User: How can a small helical protein grip a surface where exposed aromatic and aliphatic side chains lie among charged groups? It has to cover the greasy parts without stranding a charge away from water. My target is sarcosine oxidase subunit gamma from Pseudomonadota, and the binder has 66 residues.

Target sequence: MADRVSSLAGHYPRGRHGFDGQAGVILCDMPDLLLQQVSAWPETLAQVGTEAARTAGLAAAPGPGQASTGNAGALLRVEPLKWWLYGTTLADLSPDEGCLLDLSHARTHVRVSGSDAATCLNRHLPVDLRDGTCPVGSVVSTALHHVAVALWRSEHGFELFLPRGFALTCWEVLFETAEQFGVEVV

Starting binder: GARARMEEFLQMMRDMFNWEINEILDSGDTSGEAQEFMAELREEHRSEMKAMKEYWARKLAEEAAQ

Advisor: The binder lays two helices and their connecting loop across the target's strands and neighboring loops, so the question is which side chain suits each spot. All structures and binding effects discussed here are predicted by computation, not measured. Each design mutates the binder and is compared with the parent sequence, meaning the best one so far.

User: What does Y55V+W56R do?

Advisor: In the second helix, Tyr55 lies against target Trp41 and Asp96 and hydrogen-bonds to Glu43, which binder Trp56 only grazes. The design underperforms in silico. It has no reliable pose, so contacts cannot explain the loss or assign it to either mutation.

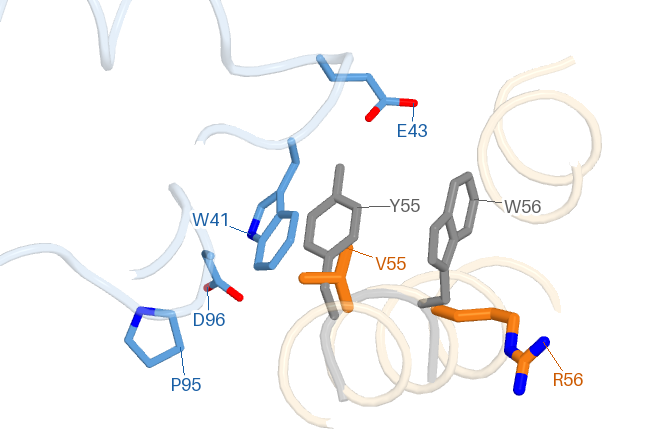
Y55V+W56R is laid onto the parent's pose near target Trp41, Glu43, Pro95 and Asp96, with old side chains gray, new ones orange and target residues blue. These views use one predicted model apiece and draw its polar contacts as dashes; the description keeps to bonds found in a majority of the models.

User: And F9V+R58K?

Advisor: Phe9, in the first helix, touches target Pro42. Arg58, in the second, forms a salt bridge with target Asp96 and a hydrogen bond to the Pro95 backbone. Computed binding holds level, and the parent sequence stays. Val9 meets target Pro42 and Leu81, Lys58 keeps the salt bridge, and binder Lys59 reaches target Glu43. Preserving nonpolar character and positive charge may be enough here.

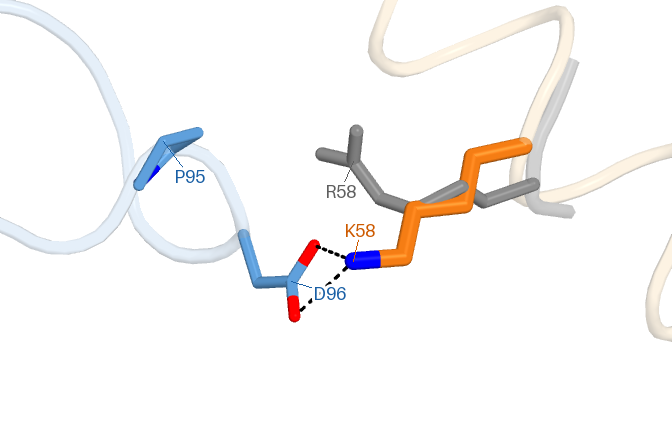
R58K is shown beside target Pro95 and Asp96.

User: What about E44Q+Y55F?

Advisor: Glu44, in the second helix, rests on target Leu101 and pairs with Arg107, while Tyr55 hydrogen-bonds to target Glu43. There is no clear predicted change, so neither mutation is kept. Both polar links disappear, but both side chains retain their packing, which suggests that those links add little.

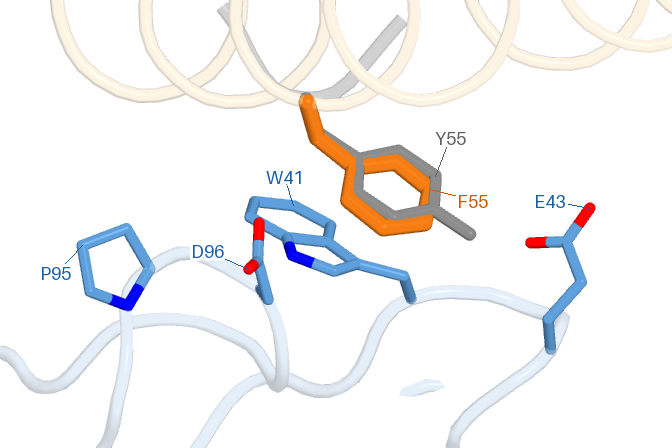
Y55F appears with target Trp41, Glu43, Pro95 and Asp96.

User: How does E23L fare?

Advisor: Glu23, in the first helix, has no consistent partner on the target. The mutation brings a large predicted gain and enters the parent sequence. Leu23 settles against target His146 and Ala148, while binder Met12 and Trp19 pick up target Pro80 and Ala148, respectively. Leucine probably covers this patch without the cost of stripping water from a carboxylate.

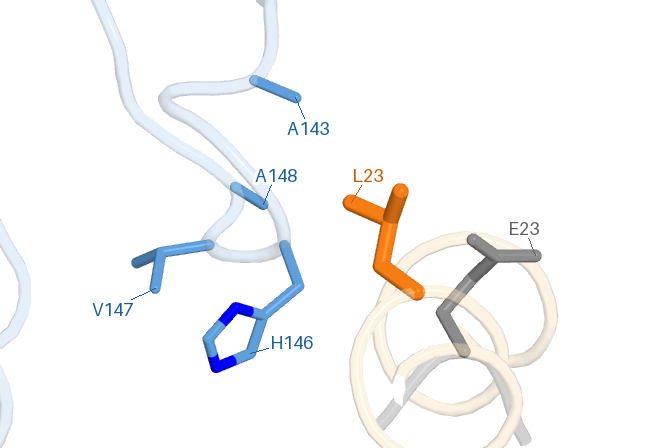
E23L faces target Ala143, His146, Val147 and Ala148.

User: What happens with L23H?

Advisor: Leu23 covers target His146 and Ala148. Computed binding goes down sharply, so leucine stays. His23 keeps only the His146 contact, and the contacts just gained by binder Met12 and Trp19 vanish, although the second helix adds others. A polar side chain seems poorly suited to this spot.

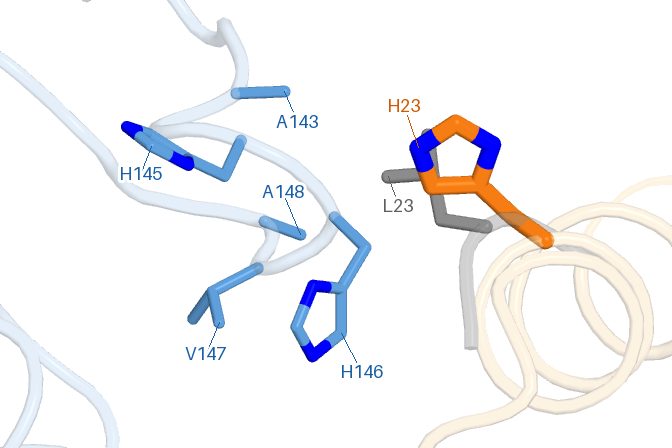
L23H is drawn near target Ala143, His145, His146 and Ala148.

User: And E20H+A51Y?

Advisor: Glu20, in the first helix, touches target Ala148, and Ala51, in the second, sits against target Trp41. This design underperforms badly in silico and is dropped. No dependable pose emerges. Tyrosine might be too bulky for the space alanine occupies, but the mutations are not tested separately.

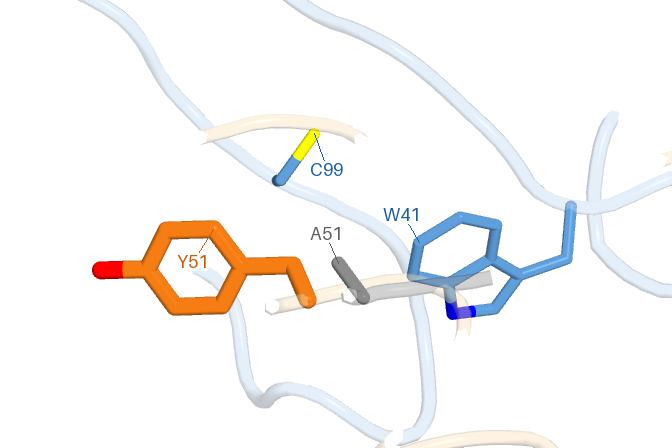
A51Y is shown with target Trp41 and Cys99.

User: What does L23I+D29E give?

Advisor: Leu23 contacts target His146 and Ala148, and Asp29, in the binder's loop, hydrogen-bonds to that same histidine. The result is a large predicted loss, leaving the parent sequence unchanged. Ile23 retains leucine's partners and adds target Val147, whereas Glu29 leaves His146 for target Phe166. The missing hydrogen bond is a plausible cause, though isoleucine's branching near the helix backbone could also matter.

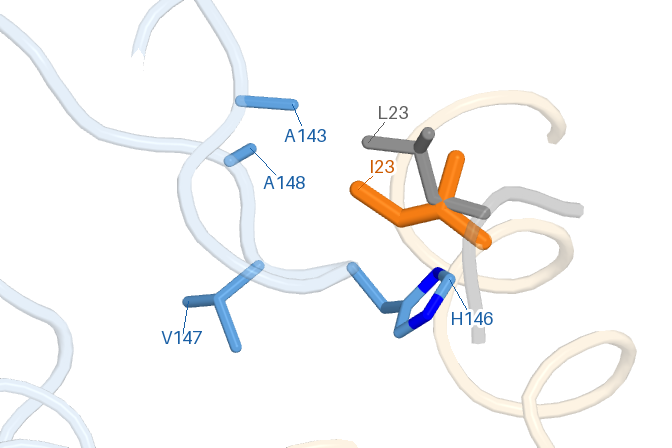
L23I appears beside target Ala143, His146, Val147 and Ala148.

User: How about A34V+R58M?

Advisor: Ala34, in the second helix, brushes target Phe166, and Arg58 engages target Pro95 and Asp96. Computed binding goes down steeply, and the pair is discarded. Without a trustworthy pose, the contacts cannot distinguish crowding by valine from an effect of replacing arginine.

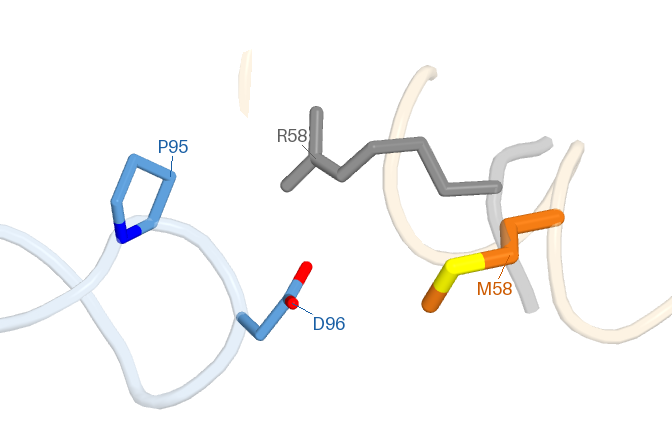
R58M is drawn next to target Pro95 and Asp96.

User: What about E33D alone?

Advisor: Glu33, early in the second helix, lightly touches target Gly165 and Phe166. The design ties with its parent in silico and is not adopted. Asp33 rests against Gly165, so side-chain length seems to matter little at this edge.

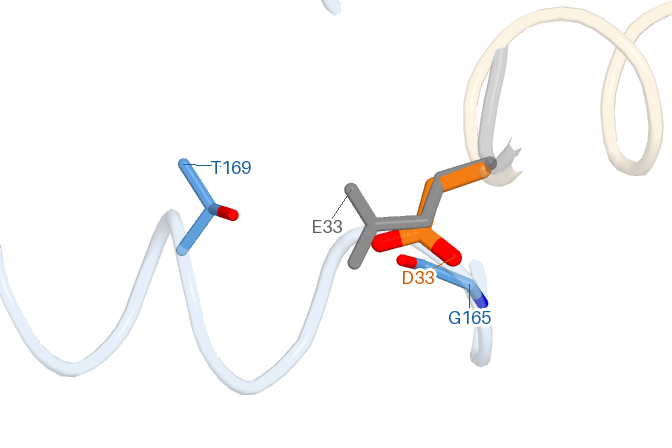
E33D is shown near target Gly165 and Thr169.

User: And F9H+M52A?

Advisor: In this parent, Phe9 lies on target Pro42 and Leu81, and Met52, in the second helix, on target Trp41. The design outperforms it in silico by a wide margin, and both mutations carry forward. His9 contacts target Trp41 and Pro42, and Ala52 still touches Trp41. Binder Glu48 gains a hydrogen bond to target Ser39 and binder Lys59 a salt bridge to target Glu43, while binder Met12 leaves target Pro80. Less bulk around the tryptophan may let the helices seat better, but neither mutation can take the credit alone.

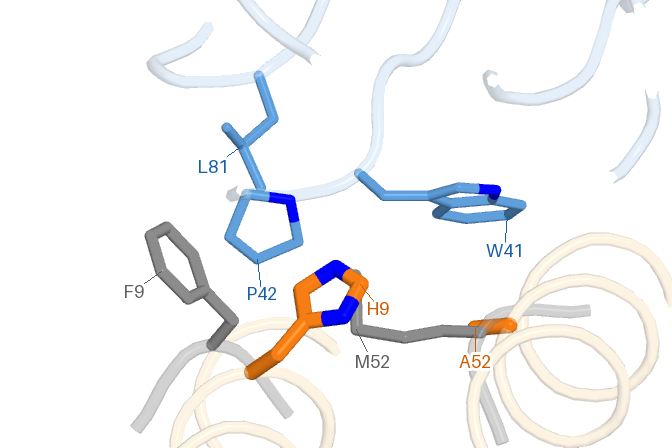
F9H+M52A appears with target Trp41, Pro42 and Leu81.

User: What does E33A do?

Advisor: Glu33 now rests against target Gly165 and Phe166. Computed binding is essentially unchanged, and glutamate stays. Ala33 only skims those residues, suggesting that neither the charge nor the packing here contributes much.

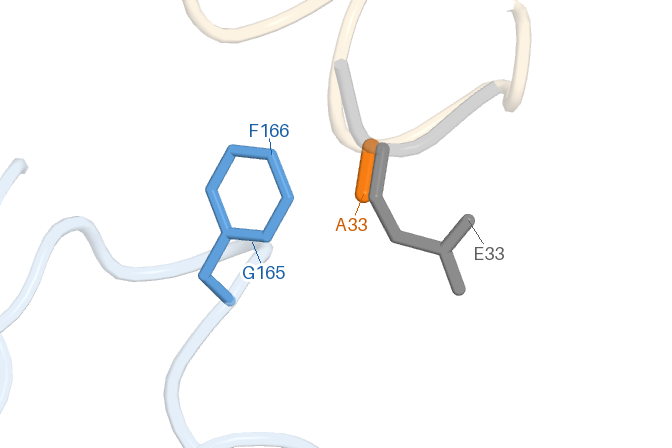
E33A is drawn beside target Gly165 and Phe166.

User: How does H9E+A51M compare?

Advisor: His9 touches target Trp41 and Pro42, and Ala51 touches target Trp41 and Cys99. The predicted loss is large, so the parent sequence stands. Glu9 contacts target Pro42 and Leu81, and Met51 only Cys99, so both positions lose the tryptophan. Binder Glu48 also loses its bond to target Ser39, though binder Leu23 gains target Ala143. The new charge, the added bulk or both may disturb the fit around Trp41.

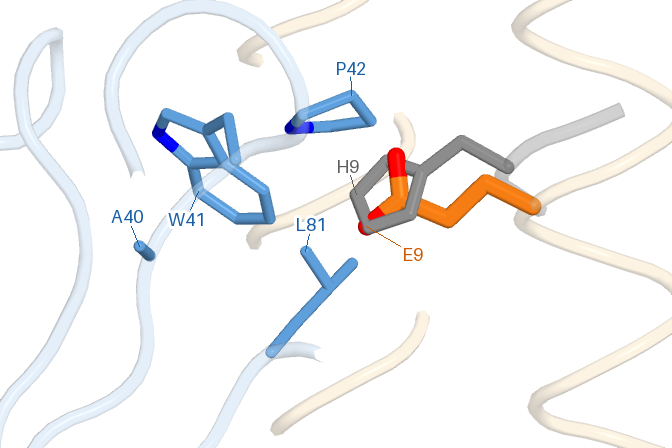
H9E is shown among target Ala40, Trp41, Pro42 and Leu81.

User: What about E20K+S47I?

Advisor: Glu20 just grazes target Ala148, and Ser47, in the second helix, makes no lasting contact. Computed binding goes up, and this design becomes the parent sequence. Lys20 lies on target Ala148 and forms a salt bridge with Glu79, despite the like charge of target Lys82 nearby. Ile47 and binder Glu48 meet target Leu101, and binder Trp19 reaches target Thr142. Better charge pairing and added nonpolar cover could each contribute.

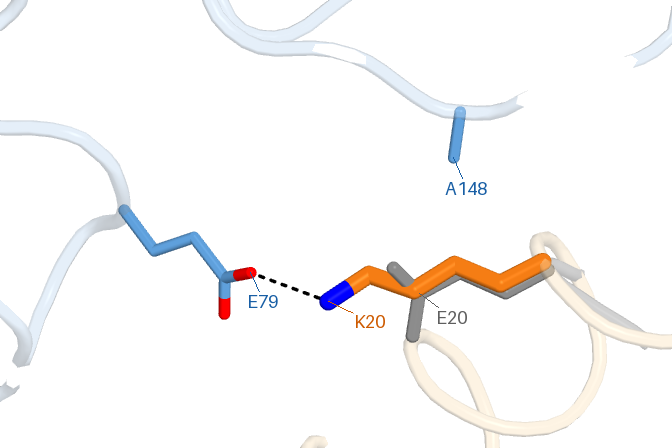
E20K appears with target Glu79 and Ala148.

User: And L23P?

Advisor: Leu23 still sits against target His146 and Ala148. The design performs about like its parent in silico, and leucine is retained. Pro23 touches only His146. Proline usually strains a helix, and the contacts do not explain why it is tolerated when histidine is not. Being nonpolar may matter more than leucine's exact shape, at least in this parent.

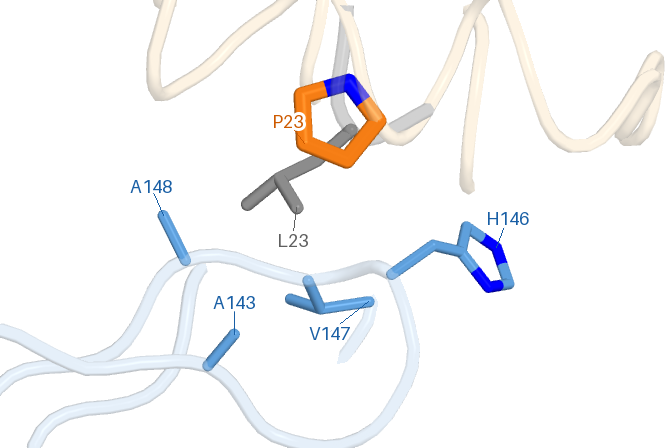
L23P is drawn near target Ala143, His146, Val147 and Ala148.

User: What happens with S27E+R58H?

Advisor: Ser27, at the end of the first helix, touches target His146, while Arg58 bonds to target Pro95 and Asp96. Neither a gain nor a loss is predicted, so the parent sequence stays. Glu27 keeps the His146 contact, and His58 scarcely reaches Asp96. That salt bridge may be dispensable.

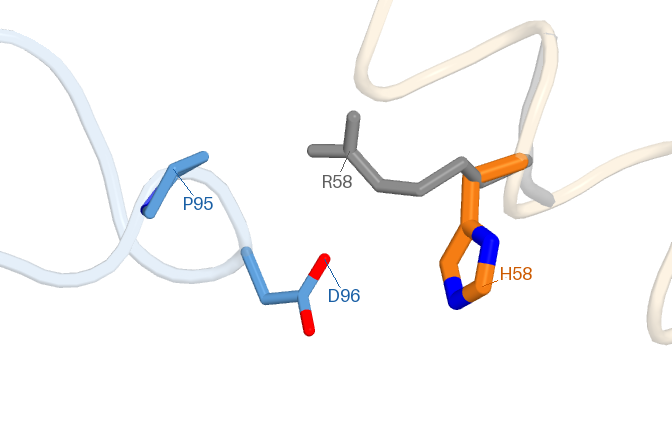
R58H is shown alongside target Pro95 and Asp96.

User: How about E40N+R58I?

Advisor: Glu40, in the second helix, leans on target Ala106, and Arg58 has the same links to target Pro95 and Asp96. Computed binding holds steady, and neither mutation is kept. Asn40 has no stable contact, and Ile58 merely brushes Asp96. Both original interactions probably add little, perhaps because water competes for these charged groups.

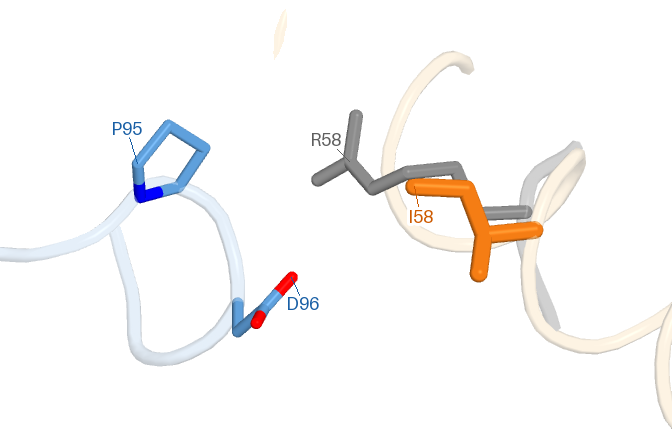
R58I appears near target Pro95 and Asp96.

User: What does F37D+R58W do?

Advisor: Phe37, in the second helix, covers target Val147, Pro163 and Phe166, and Arg58 pairs with target Asp96. The design comes out level in silico and is not carried forward. Asp37 still touches Pro163 and Phe166, Trp58 lies against Asp96, and binder Glu36 gains target Gly165. A carboxylate on a nonpolar patch would normally be costly, and these contacts do not establish why the pair is tolerated.

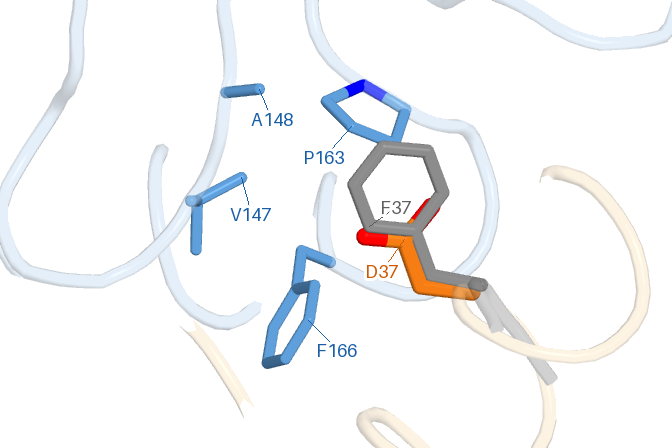
F37D is drawn with target Val147, Ala148, Pro163 and Phe166.

User: And M16S+N18E?

Advisor: Both are in the first helix, where Met16 touches target Glu79 and Asn18 has no regular partner. Computed binding stays about the same, as the parent sequence is retained. Ser16 hydrogen-bonds to Glu79, perhaps offsetting the lost packing, and Glu18 makes no steady contact either.

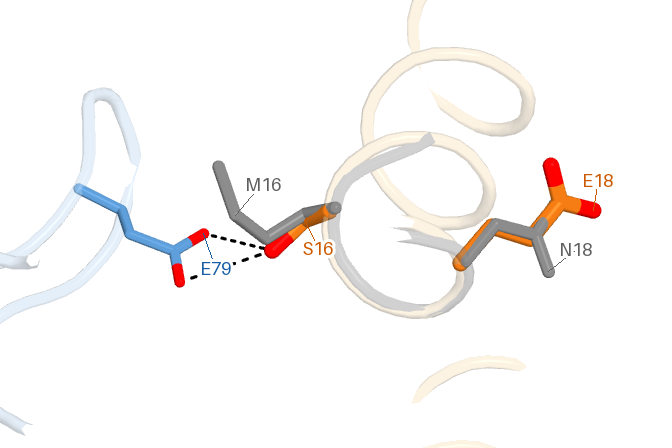
M16S+N18E is shown with target Glu79.

User: Which design is best overall?

Advisor: The one carrying F9H+E20K+E23L+S47I+M52A, which far outperforms the start in silico and has a confidently predicted interface.

Final binder: GARARMEEHLQMMRDMFNWKINLILDSGDTSGEAQEFMAELREEHRIEMKAAKEYWARKLAEEAAQ

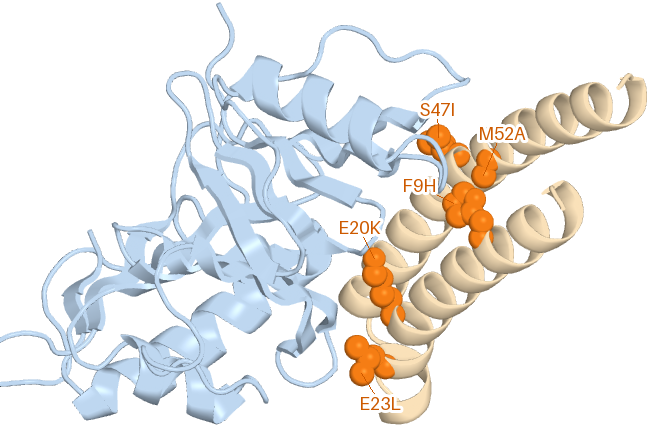
The whole complex shows the target in pale blue and the binder in pale orange, with side chains that differ from the start as orange spheres.

User: So what does this target want from a binder?

Advisor: The predictions favor a nonpolar residue at binder position 23, facing target His146 and Ala148. Leucine has the clearest support, proline is tolerated in a later parent, and glutamate and histidine fare far worse. They also favor keeping binder Asp29 hydrogen-bonded to His146, although the loss with L23I+D29E cannot be divided between its mutations.

Around target Trp41, the favored arrangement is binder His9, small alanines at 51 and 52, and an aromatic ring at 55. Both designs that enlarge position 51 show large predicted losses, though each carries a second mutation. In the middle of the site, the predictions favor binder Lys20 opposite target Glu79 together with binder Ile47 on target Leu101. Binder Glu48 links to target Gln37, Ser39 and Lys82 in the model, but is never varied.

Binder position 33 accepts smaller residues, and 58 accepts varied chemistry in most pairings, so a modelled salt bridge need not be an important one. The changes to avoid, on these predictions, are polar side chains at 23 and, more tentatively, bulk at 51, an acid at 9 and removal of both aromatic rings at 55 and 56.